Side-chain swaps in a nanobody against Enhancer of rudimentary homolog

The target is Enhancer of rudimentary homolog from Spirotrichea: MSATASTHTVVLLQFTEDENSRTYLDFDSINDALDGICQIYEQKLKVVNQDAQAITYDLCDLINYLDSIRDLSCLTYNDIQKTYIPHGRDWVKSKIYMSLKKQAK

The starting nanobody, numbered sequentially like the target: QVQLVESGGGLAKPGGSLRLSCVATGTGSIILGMGWYRQAPGKDRELVAEIGKYGGKNYADSVKGRFTISRDDAKNAVYLQMSDLKSEDTAVYYCNIKLLSVEGPSLKFTFYWGQGTRVTVSS

Structure prediction before any mutation:
Amino acid sequence: MSATASTHTVVLLQFTEDENSRTYLDFDSINDALDGICQIYEQKLKVVNQDAQAITYDLCDLINYLDSIRDLSCLTYNDIQKTYIPHGRDWVKSKIYMSLKKQAK
Amino acid sequence: QVQLVESGGGLAKPGGSLRLSCVATGTGSIILGMGWYRQAPGKDRELVAEIGKYGGKNYADSVKGRFTISRDDAKNAVYLQMSDLKSEDTAVYYCNIKLLSVEGPSLKFTFYWGQGTRVTVSS
């Protein structure tokens, strides 16, 4: 077992009831996936506010956005079992919260 | 109060190099991340590179192996070394920082953009 091994992580999304809104993203690690999920919301804010010098949101805004997505889940690769482990929206929200709290110190 | 001062843009030939710099002042908060985005005419702003508080780096696929991001926390500065430039790299490049503040029980996140520095790659 390597302590430095990446955990390939796939994020599965359906933004609305429309099946054409389905997509996926993949990342080299769980942390990159969590950052990518936050970036989905942040990119929407940046597009809407392209002329603004500053854009502010709080954690509640992010969580509400994630709750508004029709389907949100992750698959994390387990190298020992050679399979992907599924995680739901609540797991994603919890991981994001813990990561951000750690960075806040 | 927060100011981002970008420099290093300009005209380059294909295969050339440029180094972008951005210095942040007046932040007063924890800088979680620093990075560079770019926007070509008629397109949305896209991530080029970002670097986290602990030095973790992330690059767009289109620039991997050609661009290198770094930060100098003593100067609150972020740099983008661009090598092997291509015409597709022509865009306005924007410095971006992500600040974290704690307001009571709440975590608040603020992005600040620079004014942009133009990079043109042409023969």

Every structure here is computed, and every gain, loss or tie is an estimate rather than a measurement.

The first variant has leucine in place of Thr110 and histidine in place of Phe111, both in the binder's CDR3. The prediction marks the pair as affinity-reducing. Leucine gives up threonine's hydrogen bond to target Thr56. Histidine keeps the backbone bond to target Ile55 and still meets Glu42 and Lys46, but loses phenylalanine's packing against Ile55 and Tyr57. Either loss could matter, and the start remains the working design.

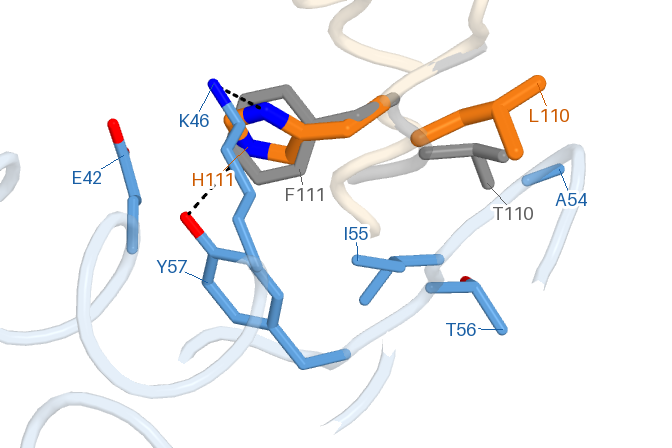
Leucine at 110 and histidine at 111 near target Ile55, Thr56 and Tyr57, with old side chains gray, new ones orange and target residues blue. These views use one predicted model apiece and draw its polar contacts as dashes; the text counts only contacts that most of the models share.

With arginine in place of Leu32 in CDR1, the binder is predicted to grip the target worse. Leucine rests against target Gln103. Arginine adds a hydrogen bond there, a salt bridge to Asp35 and contact with target Leu100, while binder Phe109 loses touch with target Leu59. The added bonds may not repay the cost of confining a long, charged side chain. Leucine stays.

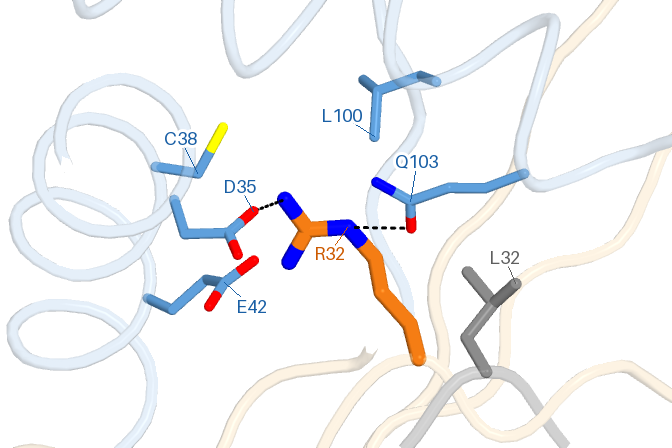
Arginine at 32 with target Asp35, Leu100 and Gln103.

Binding after putting arginine in place of Gly56 in CDR2 is modelled as stronger. Glycine has no lasting contact, whereas arginine forms salt bridges with Asp32 and Asp35 on a target helix. A long, positive side chain plausibly suits this acidic patch, and the variant becomes the working design.

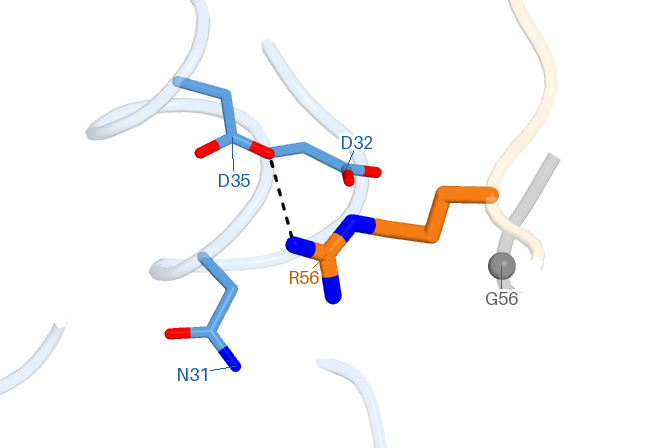
Arginine at 56 with target Asp32 and Asp35.

Predicted binding is preserved with arginine in place of Lys108 in CDR3. Lysine only grazes target Tyr57 and Asp58, and arginine lies against Thr56 instead. The charge is unchanged and the new contact seems to add little, so the working design keeps lysine.

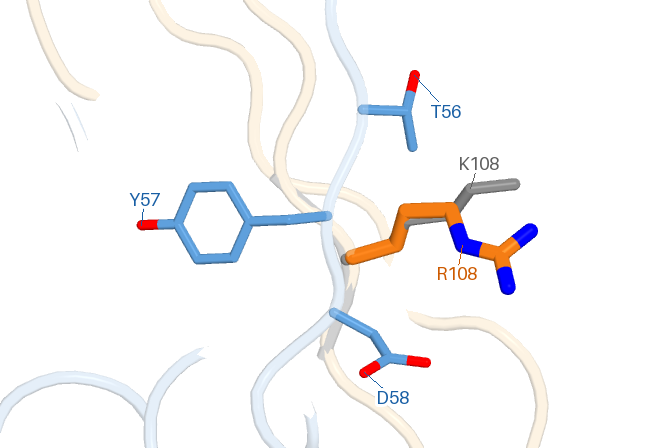
Arginine at 108 beside target Thr56, Tyr57 and Asp58.

Glycine in place of Phe109 in CDR3 comes out as strongly affinity-reducing in the prediction. The backbone bond to target Tyr57 survives, but the ring's packing against target Tyr57, Asp58, Leu59 and Leu100 disappears, and a new salt bridge from binder Lys108 to target Asp58 does not compensate. Glycine probably leaves a nonpolar surface uncovered and loosens the loop. The swap is dropped.

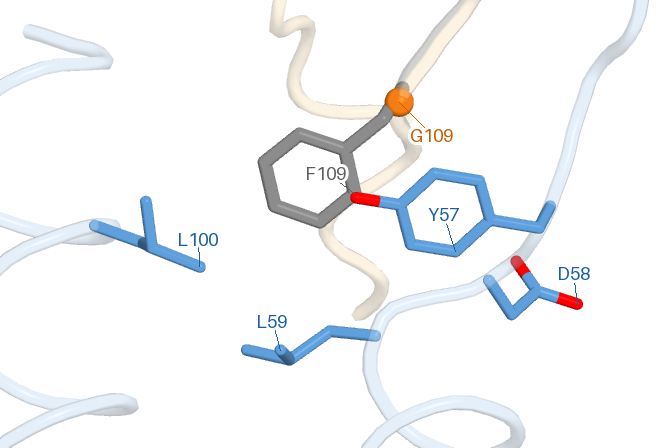
Glycine at 109 with target Tyr57, Asp58, Leu59 and Leu100.

With proline in place of Leu107 in CDR3, the binder is expected to hold the target better. Both residues touch target Leu59 and share a backbone hydrogen bond with it. Nearby, binder Lys108 gains a salt bridge to target Asp58, and binder Trp113 shifts from target Gln53 to Ile55. Proline may steady the loop, though the local contacts do not explain the gain. It joins the working design.

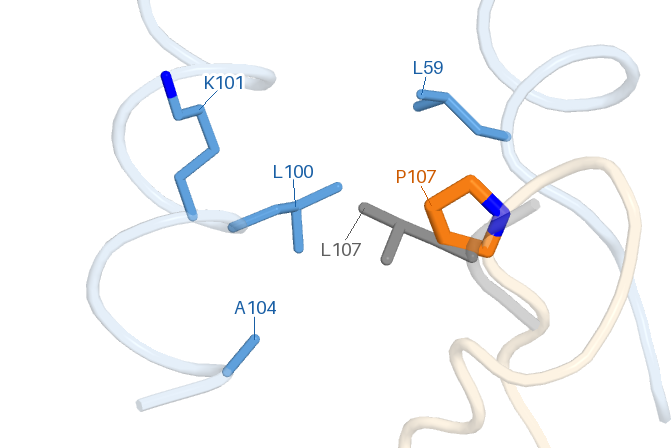
Proline at 107 with target Leu59, Leu100 and Ala104.

Modelled binding is much weaker with phenylalanine in place of Leu32. The ring meets target Gln103 just as leucine does, and binder Tyr54 even gains a hydrogen bond to that residue. Poor accommodation of the extra bulk is possible, but the contacts do not account for so large a drop. Leucine is retained.

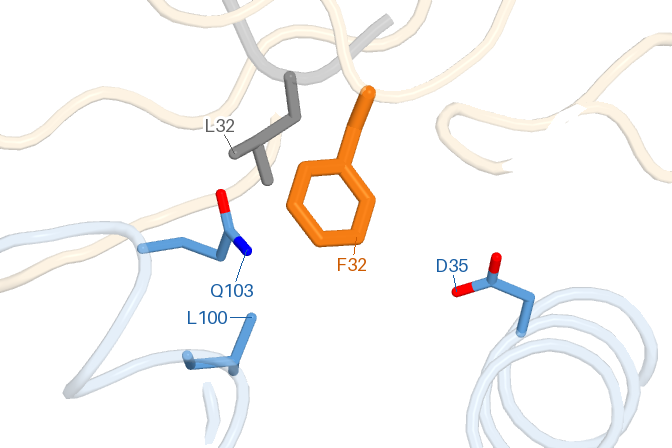
Phenylalanine at 32 near target Asp35, Leu100 and Gln103.

The next variant has histidine in place of Tyr54 in CDR2 and arginine in place of Ser106 in CDR3. Its predicted binding is impaired. Histidine loses tyrosine's light touch on target Lys102 and Gln103. Arginine goes beyond serine's faint contact, reaching target Cys60 and forming a salt bridge with Asp58, but binder Lys108 loses its own bridge to Asp58. That may be merely an exchange of partners. Neither swap can be blamed alone, and neither is kept.

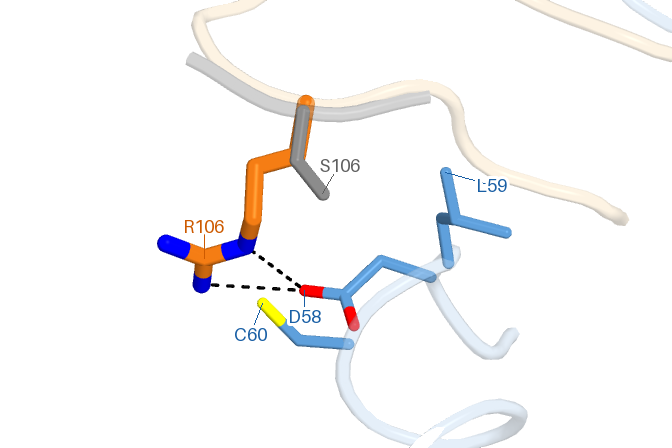
Arginine at 106 with target Asp58, Leu59 and Cys60.

Aspartate in place of Pro107 is predicted to be sharply affinity-reducing. It forms a salt bridge with target Lys101 but gives up both the packing and the backbone bond with Leu59. Losing that hold on the target likely outweighs the charge pair, so proline remains.

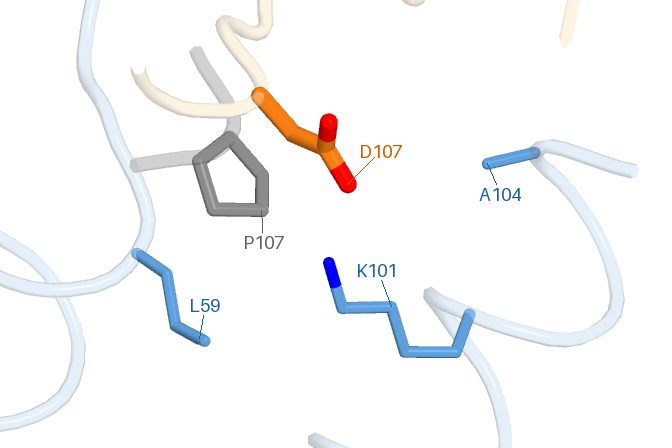
Aspartate at 107 with target Leu59 and Lys101.

With leucine in place of Pro107 and valine in place of Phe109, the computed grip on the target is better. The restored leucine keeps the backbone bond and spreads across target Leu59, Tyr97 and Leu100. Valine holds target Tyr57 through backbone and side chain, but no longer reaches target Leu100. The smaller residue may leave leucine room to settle into this nonpolar patch. The pair enters the working design together.

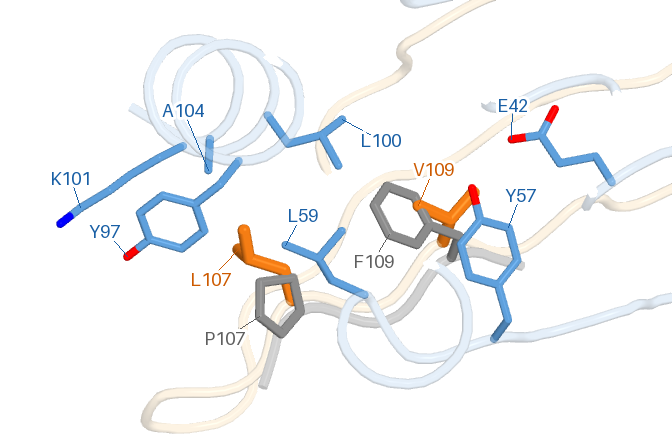
Leucine at 107 and valine at 109 with target Tyr57, Leu59, Tyr97 and Leu100.

Binding with asparagine in place of Phe111 and leucine in place of Tyr112, both in CDR3, is predicted to be weaker. Asparagine keeps the backbone bond to target Ile55 but loses the packing against Glu42, while leucine covers target Ala54 as tyrosine does. Binder Thr110 also loses its packing against target Thr56. The small, polar residue at 111 is a plausible cause, though it is not tested alone. Both swaps are discarded.

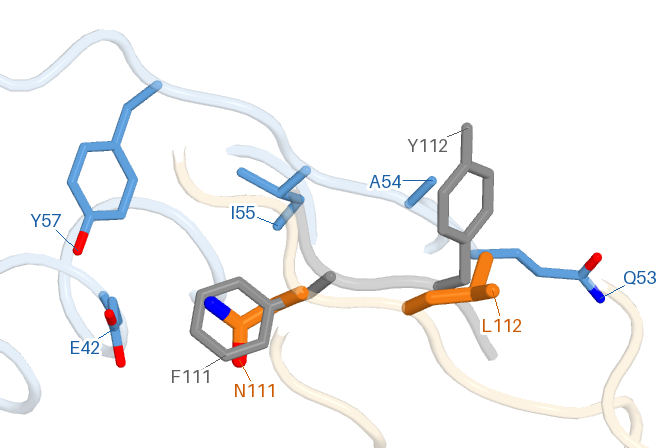
Asparagine at 111 and leucine at 112 with target Glu42, Ala54 and Ile55.

Modelled binding is preserved with glutamate in place of Leu107. Contact with target Tyr97 and Leu100 goes, but the packing and backbone bond with Leu59 remain. Glutamate is one carbon longer than aspartate, which may let it keep that hold while carrying its charge farther out. The working design keeps leucine.

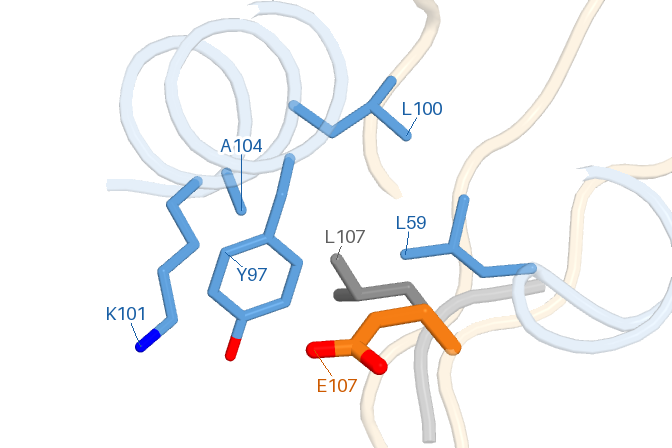
Glutamate at 107 with target Leu59, Tyr97 and Leu100.

Arginine in place of Leu32, tried on the current working design, is rated strongly affinity-reducing by prediction. It again bridges to target Asp35, hydrogen-bonds to Gln103 and touches target Leu100, but lacks leucine's packing against Gln103. As phenylalanine also fares badly, the position seems to prefer a compact side chain. Leucine stays.

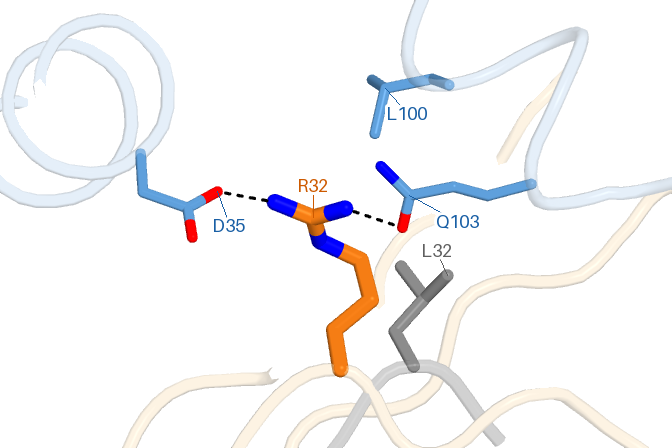
Arginine at 32 beside target Asp35, Leu100 and Gln103.

With leucine in place of Thr110, now on its own, the binder is predicted to grip about the same. Threonine's hydrogen bond and packing with target Thr56 give way to glancing contact, while binder Val109 and Trp113 gain backbone bonds to target Thr56 and Gln53. This points toward histidine at 111 as the trouble in the first variant, although the background has changed since. Threonine is kept.

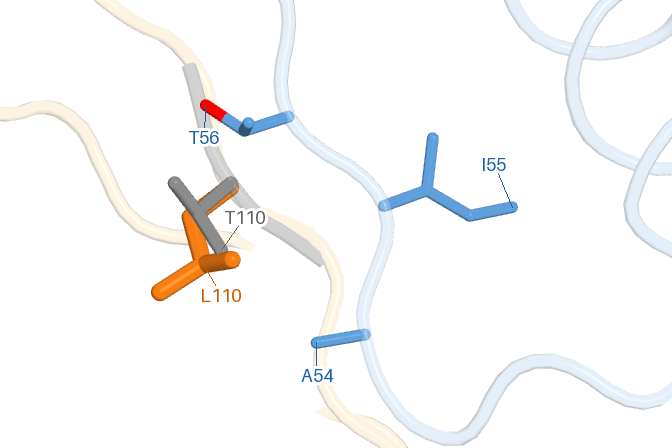
Leucine at 110 along target Ala54, Ile55 and Thr56.

Expected binding with arginine in place of Leu107 and alanine in place of Val109 is far weaker. The old residues anchor the loop at target Leu59 and Tyr57, but this variant yields no reliable bound arrangement, so its contacts cannot be read. Removing nonpolar bulk at both sites may be too much. The working design is unchanged.

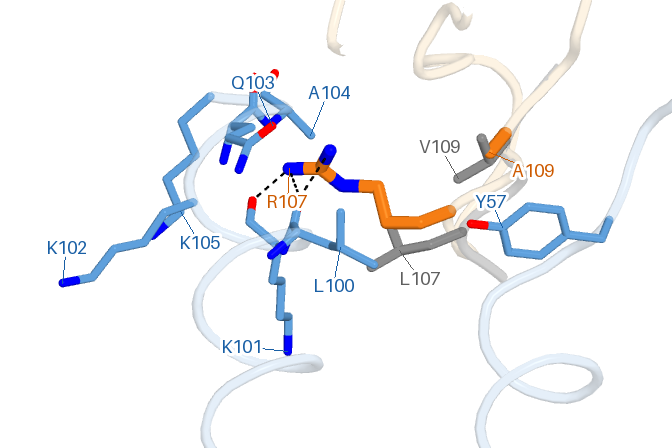
Arginine at 107 and alanine at 109 with target Tyr57, Leu100 and Lys101.

Predicted binding is badly impaired with tyrosine in place of Val109. Tyrosine keeps valine's contacts with target Tyr57 and reaches target Leu100. However, binder Leu107 loses its packing against target Leu59, and the binder's own Leu100 parts from the target's Leu100. The ring and its hydroxyl apparently crowd their neighbors, so valine stays.

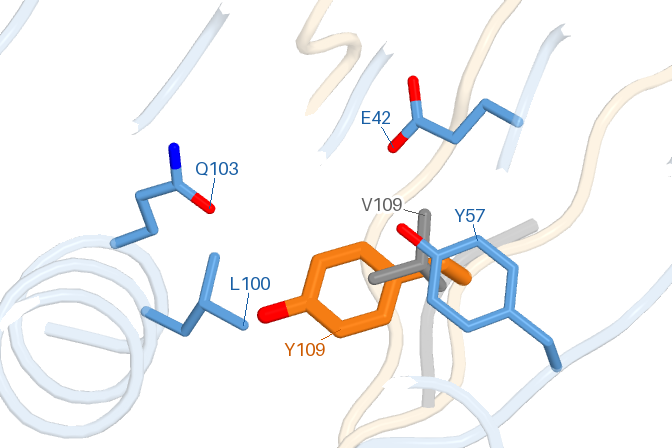
Tyrosine at 109 with target Tyr57, Leu100 and Gln103.

Leucine in place of Phe111 is computed to be affinity-neutral. It reproduces both the packing against target Glu42 and the backbone bond to Ile55, suggesting that nonpolar bulk is enough here without a ring. The working design retains phenylalanine.

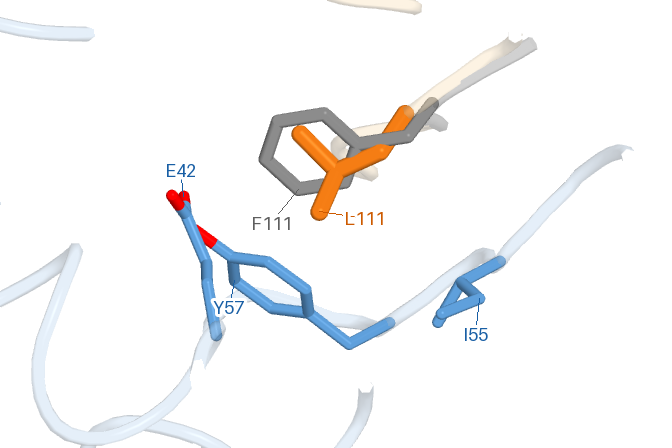
Leucine at 111 with target Glu42, Ile55 and Tyr57.

With threonine in place of Ile30 in CDR1 and arginine in place of Gly52 in CDR2, the binder is predicted to grip better. Isoleucine leans on target Ala104, whereas threonine only skims it and Gln103. Arginine forms a salt bridge with target Asp35 from a position that had no stable contact. That bridge is the likelier source of the gain, but the swaps are not separated. Both are carried forward.

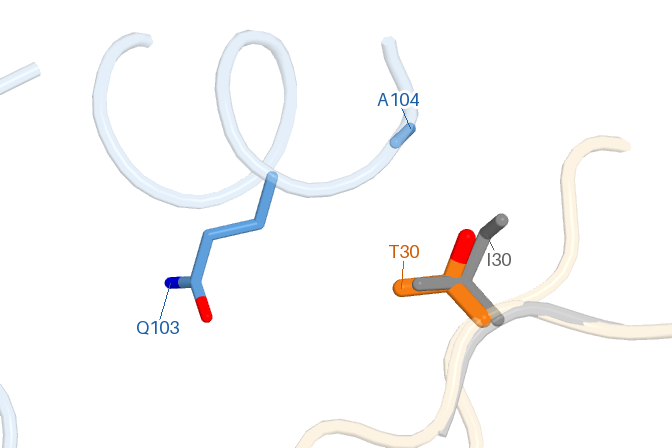
Threonine at 30 near target Gln103 and Ala104.

This variant is the best overall, with predicted binding far stronger than the start and a confidently modelled interface. It differs from the start at Thr30, Arg52, Arg56 and Val109.

Its sequence is: QVQLVESGGGLAKPGGSLRLSCVATGTGSTILGMGWYRQAPGKDRELVAEIRKYGRKNYADSVKGRFTISRDDAKNAVYLQMSDLKSEDTAVYYCNIKLLSVEGPSLKVTFYWGQGTRVTVSS

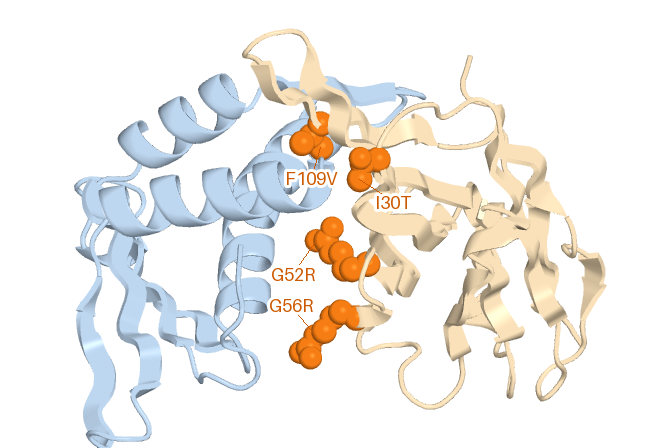
The final complex, with the target pale blue, the binder pale orange and the side chains that differ from the start as orange spheres.

For this target, the predictions favor a CDR3 that runs along the exposed strand, with backbone bonds from binder positions 107, 109, 111 and 113 to target Leu59, Tyr57, Ile55 and Gln53. Position 107 needs to keep its hold on Leu59, as leucine, proline and glutamate do and aspartate does not. Position 109 does best with moderate nonpolar bulk, particularly valine paired with Leu107, and poorly with glycine or tyrosine. Position 111 accepts phenylalanine or leucine, while both pairs that make it polar fare worse. Positions 108 and 110 tolerate the swaps tried there alone.

The predictions also favor positive charge from CDR2, with Arg56 at target Asp32 and Arg52 at Asp35, though only the former is tested alone. Binder Lys98 pairs with target Glu42 in both the starting and final designs, but is never varied. Position 32 is best left as leucine against target Gln103, avoiding arginine and phenylalanine. A new salt bridge is no guarantee of a predicted gain: it accompanies one when it comes from a previously idle position, and does not when existing contacts are given up along the way.